Interviewer: The target is the bacterial S23 ribosomal protein, possibly just one domain of it.

Target sequence: MKTHKDLIVWQKSIDFVVHIYQVTKSFPKEEMYTLVSQMRRASSSIPANIAEGSGRKSTKEFIQFLHISLGSASELETFIIISNKLEYISDTETENLLTLNSEIIKMLTTLIKSLQNL

Starting binder, a 65-residue minibinder: MTEEERERRLRREEIKDLLFVLDSLAEKNPSKREIAREFREEARTHPEDTEETLDDLLDFFEKVR

Modelled complex:
Amino acid sequence: MKTHKDLIVWQKSIDFVVHIYQVTKSFPKEEMYTLVSQMRRASSSIPANIAEGSGRKSTKEFIQFLHISLGSASELETFIIISNKLEYISDTETENLLTLNSEIIKMLTTLIKSLQNL
Amino acid sequence: MTEEERERRLRREEIKDLLFVLDSLAEKNPSKREIAREFREEARTHPEDTEETLDDLLDFFEKVR
């Protein structure tokens, strides 16, 4: 594996991080060190762990890091739902974010599943 | 973009990432070269980006372990 930058799931997760930063700019200032900080950390963890795993020697290690990315995506899903329930983001934006997040989760799950069978 | 079109794009993206990872494994581990070749050939026989195609390819992985 030459570089993680060739993985579509990495490319999509990078774009998603940028989207999360843009959406959270409008959150109340009191959330900047709480919900916003957690959302931004969870979102950036997704591509960071894909990249980390792709740089490892073994498939077993790659799978371990993909699971970390998957956990962060699951955590982010929860924060998106919370943000909607607090009325920080509209129903329309919530649906868009959950769709993008679900696509990343599915791609990570497919990679893990296929790599585990090797 | 319709829901159907989005799902087909996603399946196409999933297949591309799987092919990329398999090629990378074959470069690192020559013993994995035959599996990578077989998967690529299986993907060629399913030219459409259907859920059935992805499921068939994942089932292929289970058989070759």

What is the site like?

Designer: It is mostly helical. The target offers nonpolar Leu7, Ile8, Met107, Leu111, Leu115 and Leu118, alongside charged Lys12, Glu103 and Lys106. The binder's first helix makes most of the contacts. All structures and outcomes here are computed predictions, not experimental measurements.

Interviewer: Each step changes the parent, the leading design at that point. What does Val64Leu do?

Designer: It is predicted to be neutral. Neither side chain keeps a lasting target contact from this loop, though binder Leu25 gains one with target Leu118. The parent stays.

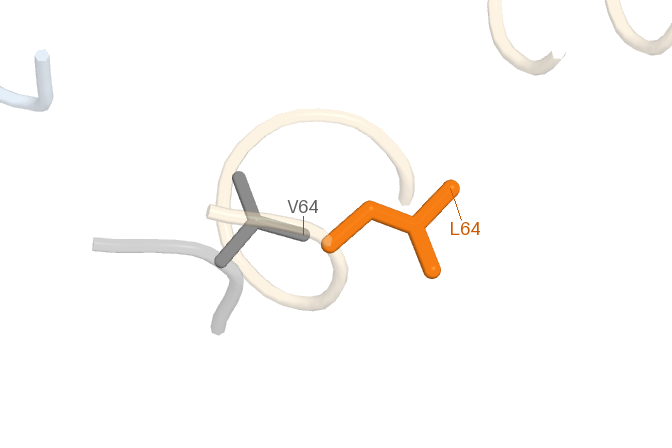
Val64Leu, with the old side chain gray and the new one orange; target residues, blue in these close-ups, are too distant to appear. Dashes in these pictures mark polar contacts in a single prediction; some don't hold up in repeat predictions, and the text doesn't count them.

Interviewer: And Leu25Glu, in the first helix?

Designer: It ranks level with the parent and is not kept. Leucine only grazes target Thr59, Leu115 and Leu118. Glutamate rests against them and hydrogen bonds to Thr59, perhaps offsetting the cost of a charge beside leucines.

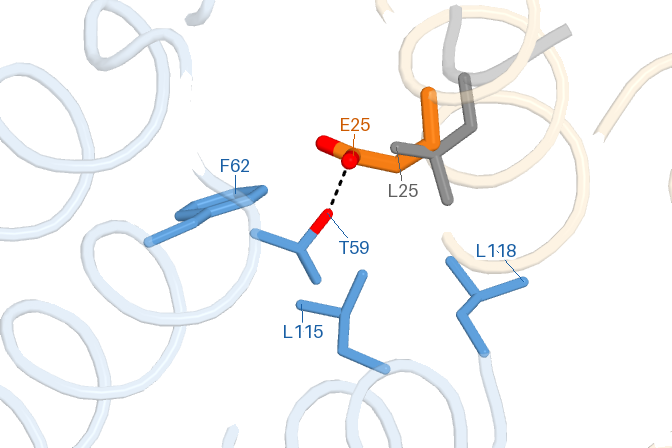
Leu25Glu with target Thr59, Phe62, Leu115 and Leu118.

Interviewer: What about Phe20Leu?

Designer: Predicted binding is unchanged, so phenylalanine stays. Both side chains lie against target Asp6 and Leu7, suggesting that this first-helix position needs no aromatic ring.

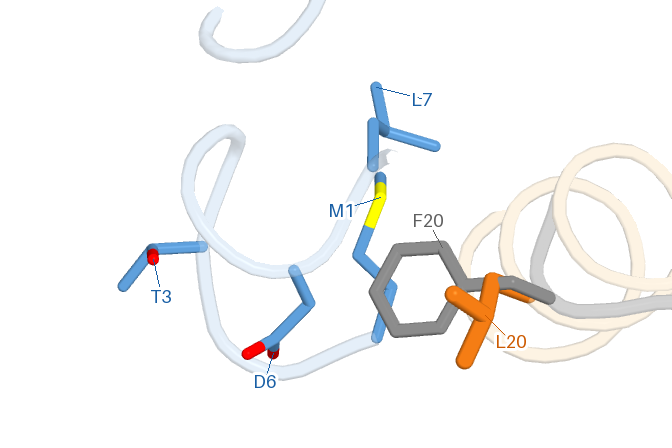
Phe20Leu with target Met1, Thr3, Asp6 and Leu7.

Interviewer: Leu54Asn, in the third helix?

Designer: It scores alongside the parent and is set aside. Leucine only brushes target Lys106, so there is probably little to lose when asparagine makes no stable contact.

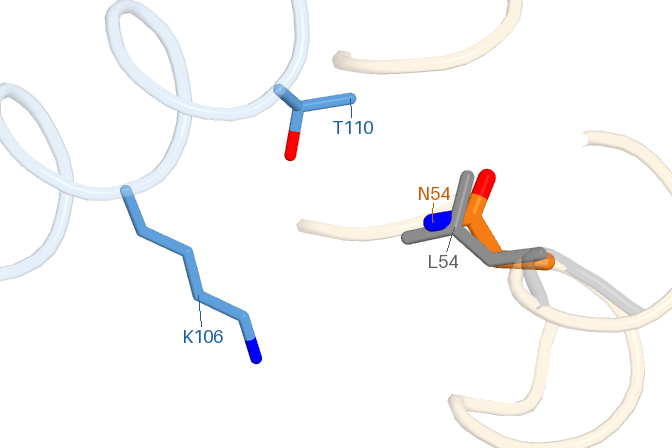
Leu54Asn with target Lys106 and Thr110.

Interviewer: And Leu58Phe, a turn further along?

Designer: The model finds it neutral, and leucine stays. The larger ring turns light contact with target Thr110 and Ser114 into firmer contact with Thr110, without evident benefit.

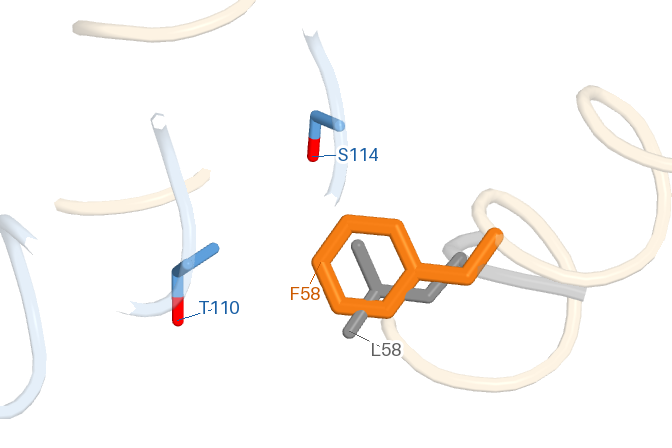
Leu58Phe with target Thr110 and Ser114.

Interviewer: What happens with Leu18Asn and Ser24Asp together?

Designer: The pair is far less likely to bind, by the model, and is dropped. In the parent's first helix, Leu18 sits against target Thr110 and Leu111, while Ser24 skims target Lys2. The variant cannot be placed reliably, and this step alone cannot say which change is responsible.

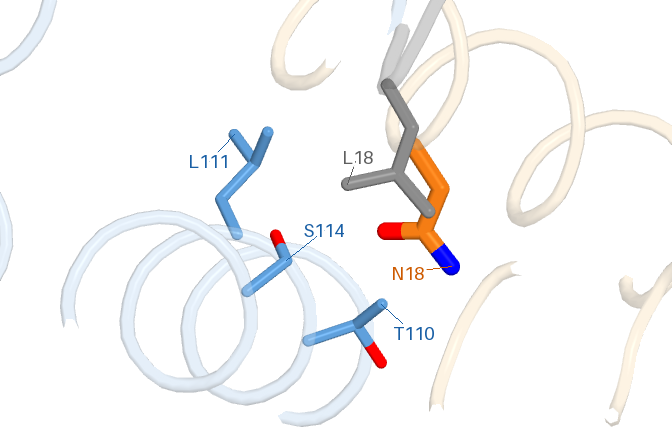
Leu18Asn, with the variant laid onto the parent's pose, beside target Thr110, Leu111 and Ser114.

Interviewer: What does Phe20Gln do?

Designer: It ranks with the parent, which stays. Glutamine trades contact with target Asp6 and Leu7 for contact with Met1, including a hydrogen bond to its backbone. Binder Glu14 also loses its salt bridge to target Lys106. Position 20 seems to accept polar and nonpolar side chains alike.

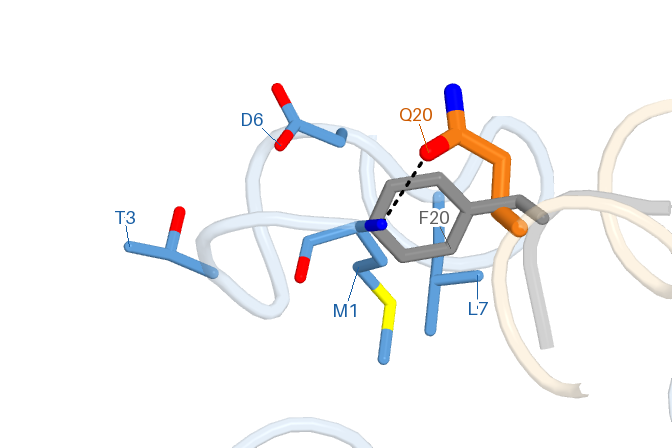
Phe20Gln with target Met1, Thr3, Asp6 and Leu7.

Interviewer: And Ser24Asp alone?

Designer: It is predicted to be neutral and is not carried forward. Like serine, aspartate only skims target Lys2, forming no salt bridge.

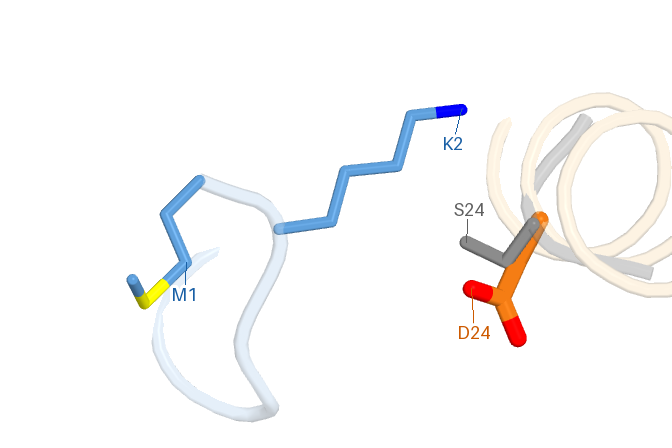
Ser24Asp with target Met1 and Lys2.

Interviewer: And Leu18Asn alone?

Designer: It is predicted to weaken binding greatly, so leucine stays. Asparagine hydrogen bonds to target Ser114 but gives up the packing against Thr110 and Leu111. A polar amide probably cannot replace that nonpolar contact. This change is enough to account for the earlier pair's fall.

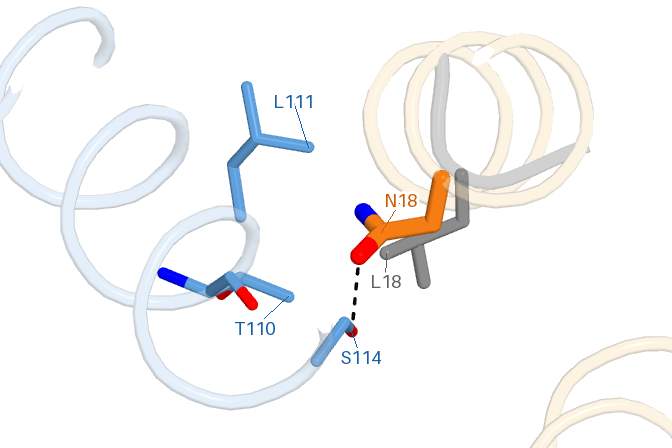
Leu18Asn with target Thr110, Leu111 and Ser114.

Interviewer: How about Glu13Asp with Ser24Ile?

Designer: Together they score above the parent, and both are carried forward. In the first helix, the shorter Asp13 keeps the salt bridge to target Lys12 and the contact with Ile8, and adds Met107. Ile24 meets target Phe62, a suitable nonpolar partner, where serine only grazed Lys2. Binder Asp23 also gains a salt bridge to target Lys2. Either change, or both, could supply the benefit.

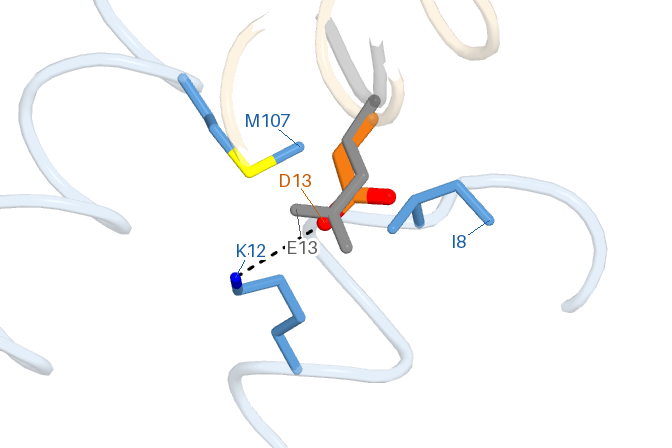
Glu13Asp with target Ile8, Lys12 and Met107.

Interviewer: On that new parent, what does Asp17Trp do?

Designer: It ranks far lower and is discarded. From the first helix, aspartate nestles against target Leu7 and Ile8 and hydrogen bonds to the backbone of Ile8 and Val9. With tryptophan, the model finds no dependable binding arrangement. The bulky ring likely crowds the site, and it cannot accept those hydrogen bonds.

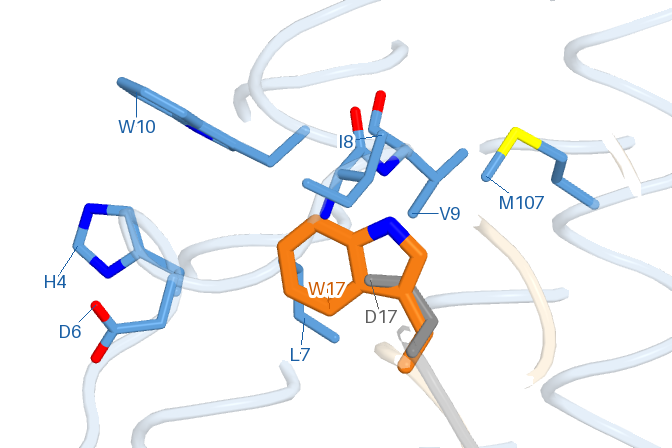
Asp17Trp, with the variant laid onto the parent's pose, beside target residues including Leu7, Ile8 and Val9.

Interviewer: And Glu14Asp?

Designer: The prediction is neutral, so glutamate stays. It forms a salt bridge with target Lys106, touches Met107 and Thr110, and hydrogen bonds to Thr110. The shorter aspartate keeps only the packing against Thr110, so the other interactions appear dispensable.

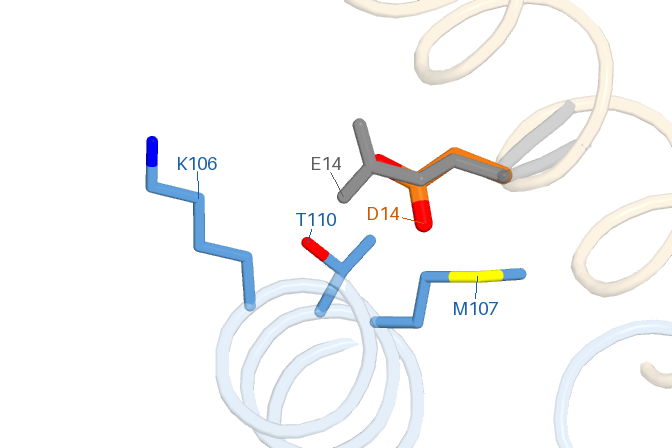
Glu14Asp with target Lys106, Met107 and Thr110.

Interviewer: What about Lys28Pro with Phe61Leu?

Designer: The combination is predicted to be deleterious and is not kept. Proline loses Lys28's hydrogen bond to the backbone of target Lys57 and may disturb the first helix. In the third helix, Phe61 rests on target Ser114, whereas leucine only brushes Ser114 and Leu118. Binder Glu62 also loses its backbone hydrogen bond to target Asn117. The two changes' effects cannot be separated.

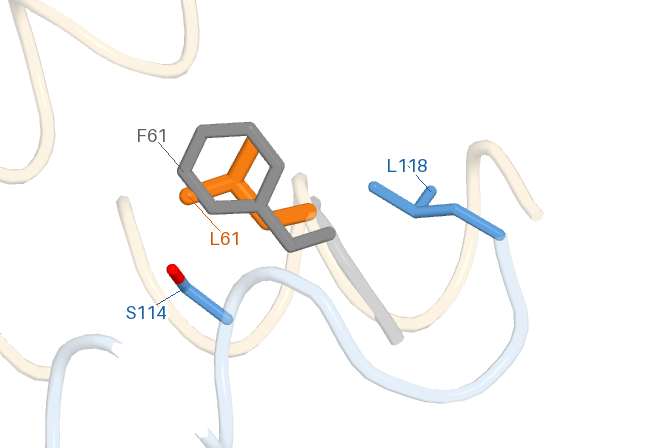
Phe61Leu with target Ser114 and Leu118.

Interviewer: And Phe61Tyr?

Designer: It scores below the parent, so phenylalanine stays. Tyrosine keeps contact with target Ser114 and adds Leu118, but binder Glu62 again loses its bond to target Asn117, and binder Leu58 loses contact with target Thr110. The added hydroxyl may shift how the third helix sits.

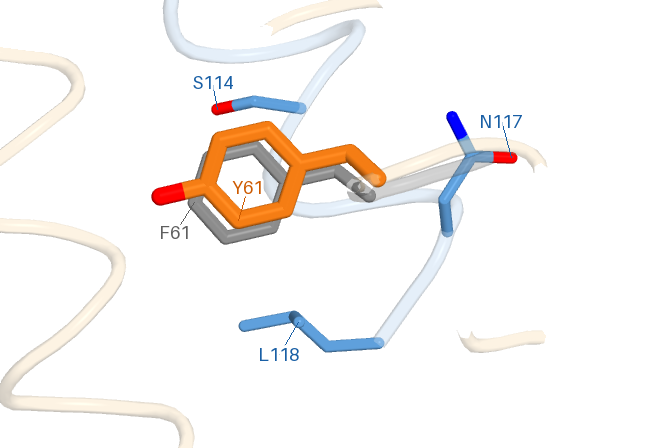
Phe61Tyr with target Ser114, Asn117 and Leu118.

Interviewer: What does Lys16Gln do?

Designer: It is predicted to strengthen binding and becomes the parent. Lysine lies against target Ile8 from the first helix, while glutamine only grazes it. Binder Phe61 gains a backbone hydrogen bond to target Asn117, but other contacts go, including binder Lys28's bond to target Lys57. Shedding a positive charge may suit this lysine-bearing surface, though the contacts give no clear explanation.

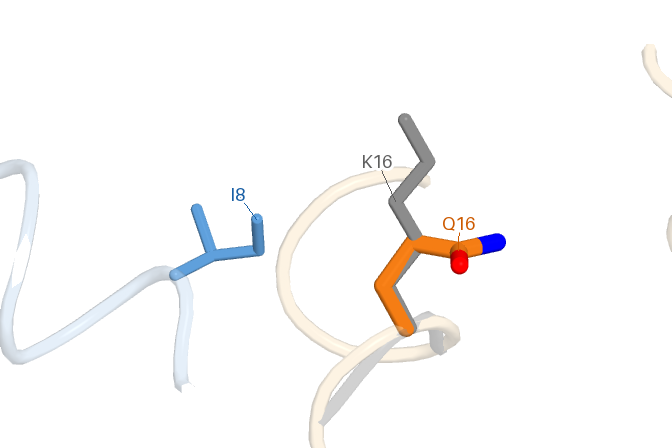
Lys16Gln with target Ile8.

Interviewer: And Leu25Glu on this parent?

Designer: Here it ranks far lower and is rejected. Leucine now rests against target Leu118. Glutamate hydrogen bonds to target Thr59 and lies against Thr59, Phe62, Leu115 and Leu118, while binder Asp23 loses its salt bridge to target Lys2. The same change was neutral earlier, so context matters. The charge may now be more buried among nonpolar residues, but that is an inference.

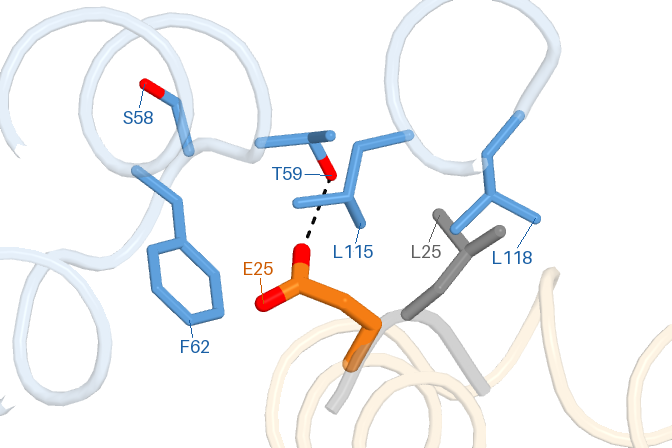
Leu25Glu, with the parent laid onto the new pose, beside target Ser58, Thr59, Phe62, Leu115 and Leu118.

Interviewer: Which design comes out best overall?

Designer: The one carrying Glu13Asp, Ser24Ile and Lys16Gln. It ranks far above the start, and its interface is predicted with confidence.

Final sequence: MTEEERERRLRRDEIQDLLFVLDILAEKNPSKREIAREFREEARTHPEDTEETLDDLLDFFEKVR

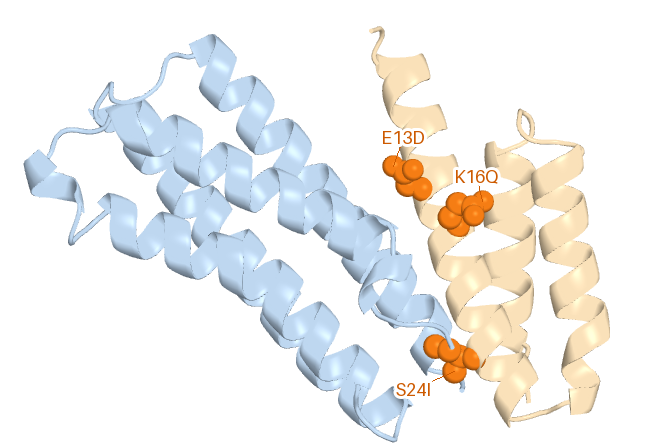
The final complex, with the target pale blue, the binder pale orange and side chains that differ from the start as orange spheres.

Interviewer: So what does this target want from a binder?

Designer: The predictions favor a first helix with a small hydrogen-bond acceptor, Asp17, at the backbone of target Ile8 and Val9, and nonpolar Leu18 against target Thr110. They also favor Leu25 and Phe61 near target Leu118, and glutamine over lysine at binder position 16. Asp13, which meets target Lys12, and Ile24 are supported only as a pair, and Ile24 has no lasting target contact in the final model.

Binder Arg6 pairs with target Glu103, and binder Leu10 and Val21 touch target Met107 and Leu115 respectively, though none of these is varied. Binder positions 14, 20, 54, 58 and 64 tolerate the changes tried. The predictions argue against tryptophan's bulk at 17, a polar amide at 18, tyrosine at 61, Pro28 combined with Leu61 and, in the final design, a negative charge at 25.